# Side-chain swaps in a minibinder against a Roadblock/LAMTOR2 domain-containing protein

Target, a Roadblock/LAMTOR2 domain-containing protein: MLQHLLSEFLNVEGVEQAIMVDDRGRLLSSVGHEGMLPKTDRAVELAVAALEATQGRCDGDLQEVWIEGEQSTLLDILTPYRIVMLSGKRSNIARWRHSMDHLRQQLATTQEM

Starting minibinder: MSEIEERAEEFLEEARENGEDVPVFIISPESEEVEEKVVGGRGVVIFVDPKEIRKKFSPFIDPKSGTVLVFKFRPN

A model of the two together, with the target as the first chain:
């Protein structure tokens, strides 16, 4: 179920991996190009860094963080206990964000099993 | 304008089109400088020491090209 939903991100140009982790840093599901290991630690580390940098310093709750260098990473906090991270090649930011917006509710509510 | 700055402008242009308040940070690979750009004026204010940003995100900084970092917030 979750893996099927995550696999839709692989149809987006540039996306090479999509993973979901919970609030304890446990891997809930992952998809990616053949042979790729899930970047679970990277997702947790990024989420912690982003929350610590912004907590108590703005009027809203953090929804997304995007990091762009030679590669792209998009992390979205779906719920207090579900975080999705997309990673891959530099690509069109609007397409990655649109895909996340489209799937967010399903990803947030789909049962783990 | 550098490649990383051009990429940051792409994020800012999309945010303007969507009416979003997004802080964009440009982190240089060769200096301690962190540049913040913000689109919109709806009161999303992030006060972050540039050294704190560089320290917290050091594992994610691209050593060759530098890094663009963008935060998006839900409304209260």
């Amino acid at each position: 179920m979750l893996q099927h939903l995550l696999s839709e991100f692989l149809n987006v140009e540039g996306v090479e991996q999509a993973i979901m982790v919970d609030d304890r840093g446990r891997l809930l599901s992952s998809v990616g190009h053949e042979g790729m290991l899930p970047k679970t630690d990277r997702a947790v580390e990024l989420a912690v860094a982003a929350l610590e940098a912004t907590q108590g310093r703005c009027d809203g709750d953090l929804q997304e963080v995007w990091i762009e260098g030679e590669q792209s990473t998009l992390l979205d906090i779906l719920t207090p206990y579900r975080i999705v991270m997309l990673s891959g090649k530099r690509s069109n930011i609007a397409r990655w964000r649109h895909s996340m917006d489209h799937l967010r509710q399903q990803l947030a509510t789909t049962q783990e099993m | 304008m550098s490649e990383i700055e051009e990429r940051a402008e792409e994020f800012l242009e999309e945010a303007r089109e969507n009416g979003e308040d997004v802080p964009v940070f440009i982190i240089s690979p060769e200096s301690e400088e962190v540049e913040e750009k913000v689109v919109g004026g709806r009161g999303v204010v992030i006060f972050v020491d540039p050294k704190e940003i560089r320290k917290k995100f050091s594992p994610f900084i691209d050593p060759k090209s530098g890094t663009v970092l963008v935060f998006k917030f839900r409304p209260n």

All structures and binding effects were predicted by computer rather than measured.

1. Per the model, R74S probably did not alter affinity, so the starting design remained the baseline. In a binder loop, R74 had rested against target Q63 and hydrogen-bonded to the backbone of target I77. Serine gave up both contacts, but kept the backbone-to-backbone hydrogen bond with target D61 and added another bond to that backbone. The long side chain appeared dispensable.

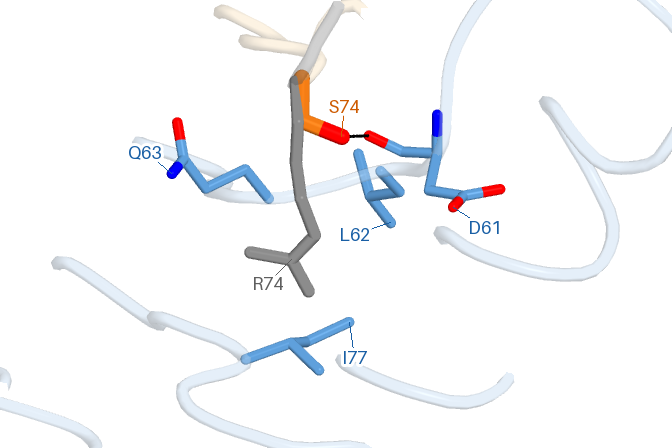
R74S, with the old side chain in gray, the new one in orange and target D61, L62, Q63 and I77 in blue. Only one of the repeated predictions is pictured each time, with dashes for its possible hydrogen bonds; only those that persist from model to model count as bonds in the text.

2. Under F71G, the predicted interface became weaker, and the swap was dropped. From the binder's third strand, F71 had nestled among target A50, T54, L62 and V65, whereas glycine only grazed target L62 and E64. Removing the ring probably left this largely nonpolar patch uncovered, and glycine may also have loosened the strand.

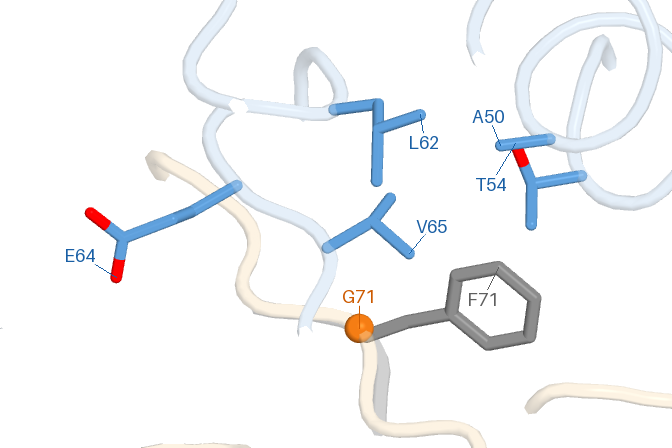
F71G with target A50, T54, L62, E64 and V65.

3. By the model's reckoning, the F11I candidate bound about as well as the baseline, which stayed in place. F11, in the binder's first helix, had touched target W66, E68 and I93. Isoleucine retained only I93, and binder E14 lost its salt bridge to target R97, at no evident cost.

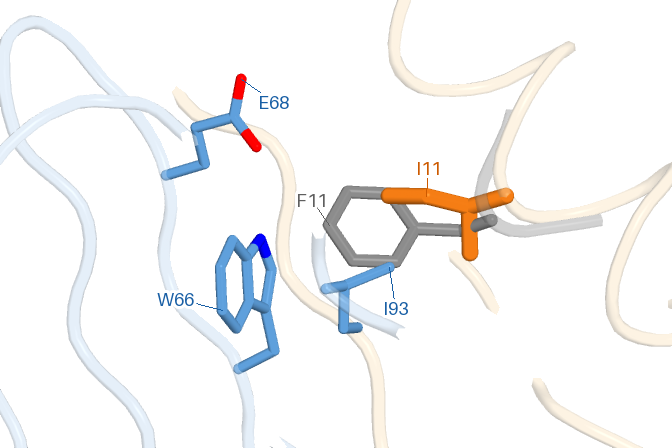
F11I with target W66, E68 and I93.

4. For the F11M candidate, predicted affinity stayed level, and phenylalanine was retained. Methionine kept target W66 and E68 but let go of I93, the reverse of isoleucine. Together, the two swaps suggested that a hydrophobic side chain covering part of this surface was enough.

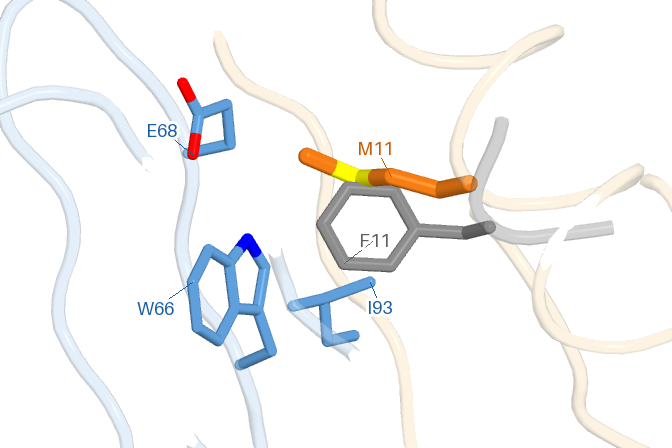
F11M with target W66, E68 and I93.

5. When V44L was introduced, modelled binding improved, and this candidate became the baseline. Valine in this binder loop had scarcely reached target C58, while leucine settled against it. The extra carbon plausibly supplied the reach for a useful nonpolar contact.

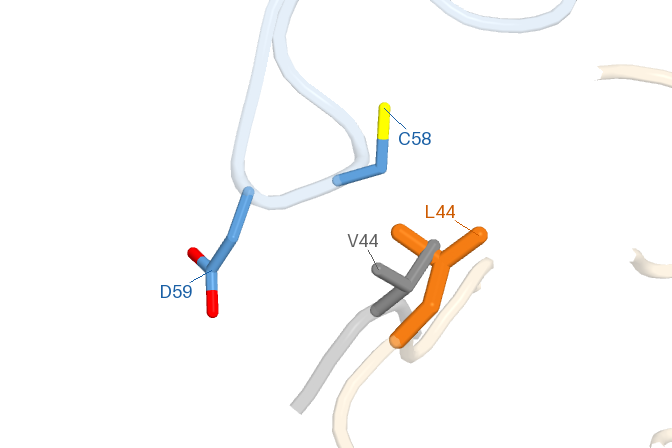
V44L with target C58 and D59.

6. Per the model, F47N and S65R together probably boosted affinity, and both loop swaps were carried forward. Binder F47 had only brushed target R57, whereas asparagine formed a backbone-to-backbone hydrogen bond with it. Binder S65 had skimmed target G69, E70 and R90, whereas arginine lay against E70. Binder P59 also lost contact with target E45. Either new contact could have helped, and this candidate could not separate them.

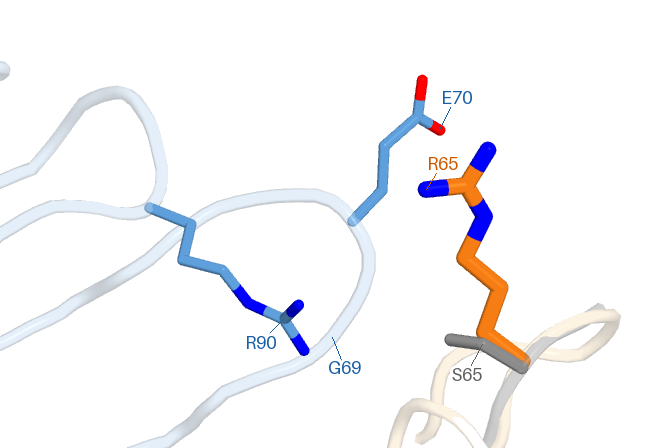
S65R with target G69, E70 and R90.

7. Under V45N, the computed interface became weaker, and valine stayed. This binder loop position had lacked a steady target contact, and asparagine gained a main-chain hydrogen bond with target D59. Elsewhere, however, binder R7 no longer leaned on target R90 and I93. Those losses may have outweighed the new bond, or valine may have better supported the binder's own shape.

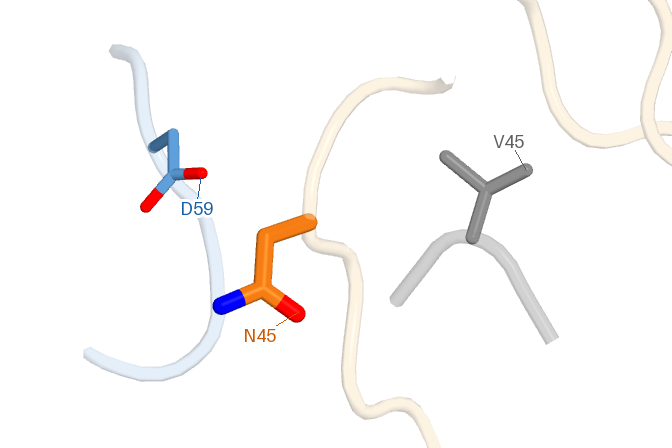
V45N with target D59, the old binder laid onto the new pose.

8. By the model's reckoning, the G40R candidate was a stronger binder than the baseline, and it took over. Neither residue at this position in the binder's second strand steadily touched the target. Yet binder V45 gained backbone hydrogen bonds and packing with target D59, while binder E14 and K72 lost packing against target A94 and E64, respectively. The benefit seemed indirect: replacing a flexible glycine perhaps helped position the following loop.

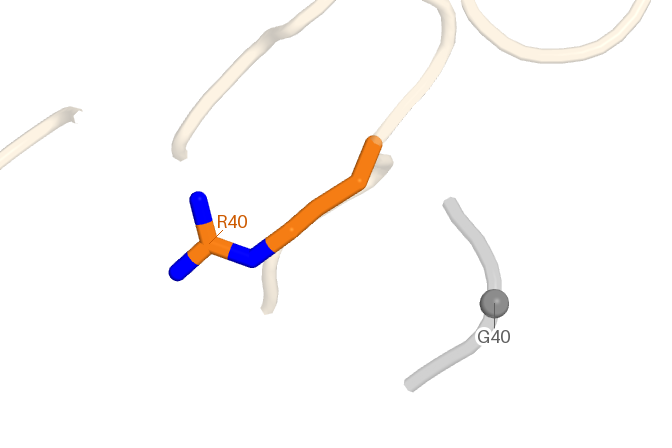
G40R, the old binder laid onto the new pose, with no target residue near enough to draw.

9. For the candidate combining V45N and F57L, predicted affinity fell, and neither swap was kept. Binder N45 made the same contacts with target D59 as valine had. In the binder's second helix, F57 had covered target L46, A49, A50 and A53, but leucine reached only A49. Binder N47 also lost packing against target R57, while binder V48 gained it against target T54. This pair alone could not show which swap was responsible.

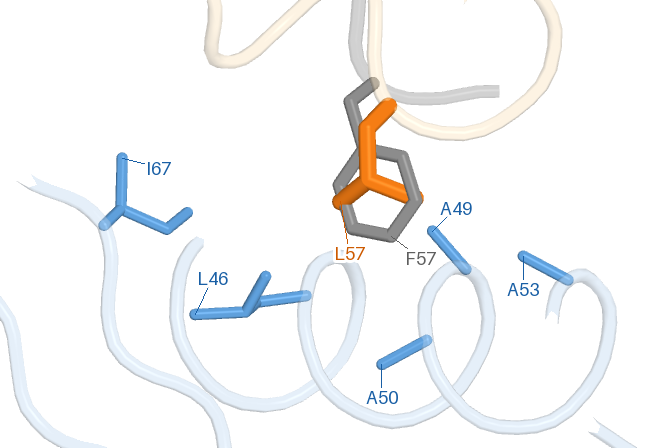
F57L with target L46, A49, A50, A53 and I67.

10. When R7K was introduced, modelled binding was essentially unchanged, and the baseline stood. In the binder's first helix, lysine lost arginine's salt bridge with target E68, but still lay against target E68 and I93 and hydrogen-bonded to the backbone of target S91. It also avoided the close approach of like charges with target R90, which may have offset the loss.

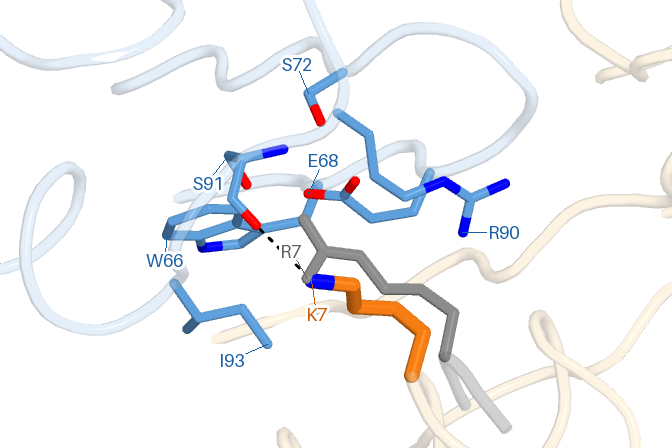
R7K with target W66, E68, S72, R90, S91 and I93.

11. Per the model, G19L probably lowered affinity, and it was discarded. Neither residue in this binder loop held a steady target contact, and the few contacts gained elsewhere did not clearly explain the result. Glycine allows backbone angles that leucine disfavors, so the loop may have been strained.

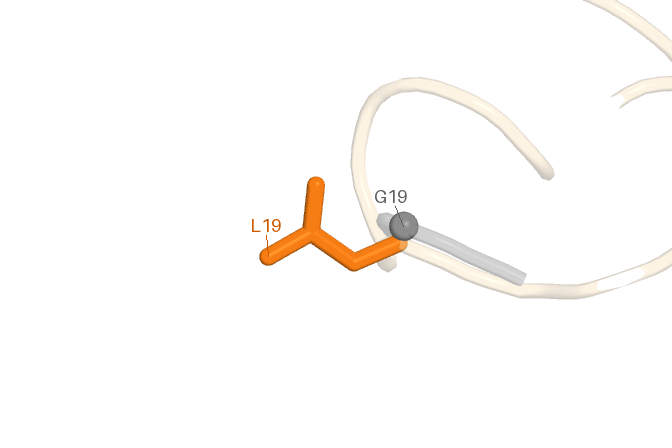
G19L, with no target residue near enough to draw.

12. Under F57L and F71L together, the predicted interface became weaker, and both rings were retained. Binder L57 again touched only target A49, while binder L71 kept target L62 and V65 but lost A50 and T54. Both swaps reduced coverage of the same target helix, a plausible cause, although their separate shares were unresolved here.

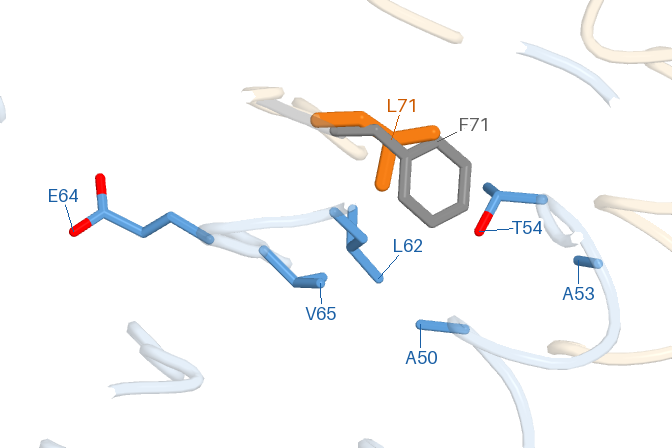
F71L with target A50, A53, T54, L62, E64 and V65.

13. By the model's reckoning, the candidate with I46A and N47Q was a weaker binder than the baseline, and it was set aside. Alanine lost most of binder I46's contact with target C58, and glutamine lost binder N47's backbone hydrogen bond and packing with target R57. Neighboring binder V45 also released target D59. The loop seemed to have loosened as a unit, though neither swap could be singled out.

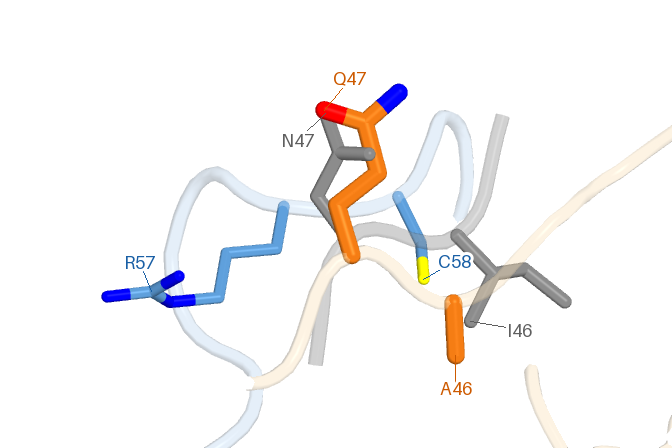
I46A and N47Q with target R57 and C58.

14. For F57L alone, predicted affinity stayed level, and the baseline was unchanged. Leucine again gave up target L46, A50 and A53. New contacts may have compensated, as binder V48 met target T54 and binder E10 formed a salt bridge with target R90. This tolerance pointed to V45N as the likelier liability in candidate 9, consistent with candidate 7.

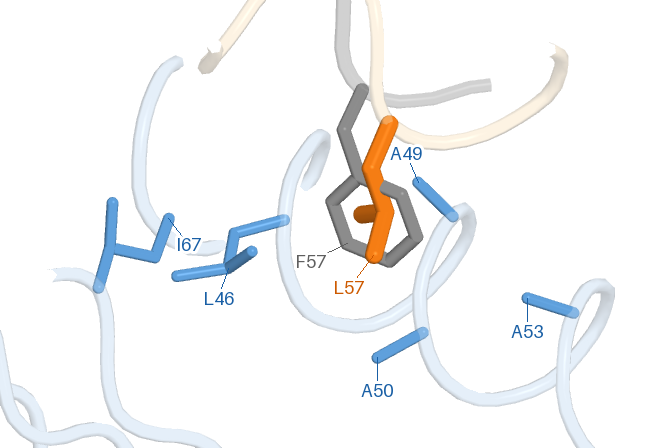
F57L with target L46, A49, A50, A53 and I67.

15. When F71L alone was introduced, modelled binding weakened, so phenylalanine stayed. Leucine held target L62 and V65 but fell short of A50 and T54. With glycine also unfavorable, the position appeared to need a side chain large enough to span the patch, and this swap could have accounted for candidate 12.

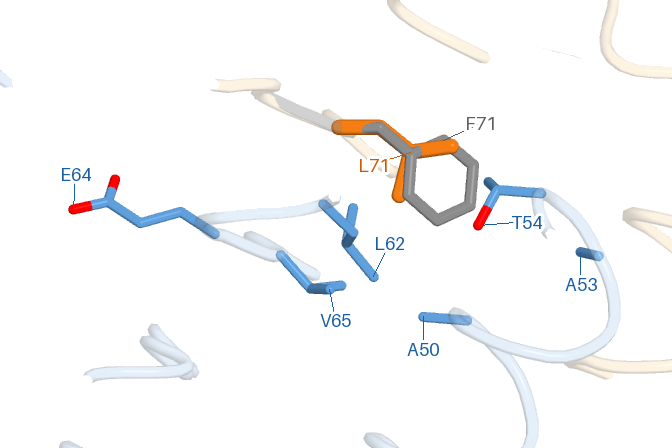
F71L with target A50, A53, T54, L62, E64 and V65.

16. Per the model, R65G probably did not alter affinity, and the baseline was kept. Glycine removed this binder loop residue's contact with target E70 without apparent penalty. That suggested F47N had mattered more in candidate 6, although it was never tested alone.

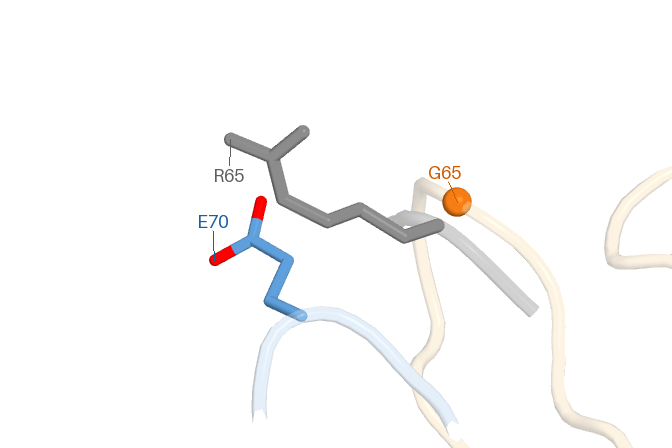
R65G with target E70.

The best design was candidate 8, which carried G40R, V44L, F47N and S65R and was predicted to bind far better than the start, with a confidently modelled interface.

Final sequence: MSEIEERAEEFLEEARENGEDVPVFIISPESEEVEEKVVRGRGLVINVDPKEIRKKFSPFIDPKRGTVLVFKFRPN

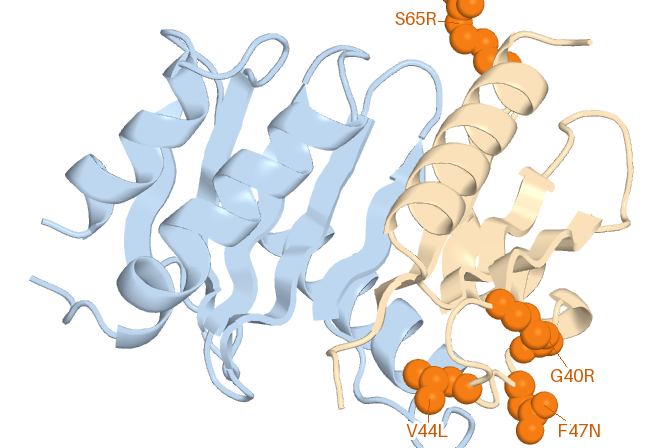
The final complex, with the target in pale blue, the binder in pale orange and the side chains that differ from the start as orange spheres.

The predictions favored a binder whose residues V68, V70 and K72 paired through their backbones with the target strand spanning Q63 to E68, with hydrophobic side chains covering the adjacent target helix. Binder F71 showed the clearest need for a large ring. Binder F60 and F73 also made broad contacts but were not varied. Binder positions 11 and 57 accepted the nonaromatic hydrophobic residues tried, position 7 accepted lysine, and positions 65 and 74 did not need arginine.

The predicted gains centered on the binder loop facing target R57, C58 and D59. There the model favored nonpolar L44, V45 and I46, followed by N47 with its backbone bonded to the target, and arginine over glycine at nearby binder position 40. It disfavored shrinking binder F71, placing asparagine at 45, combining I46A with N47Q, and replacing binder G19 with leucine, even though that residue had no steady contact with the target.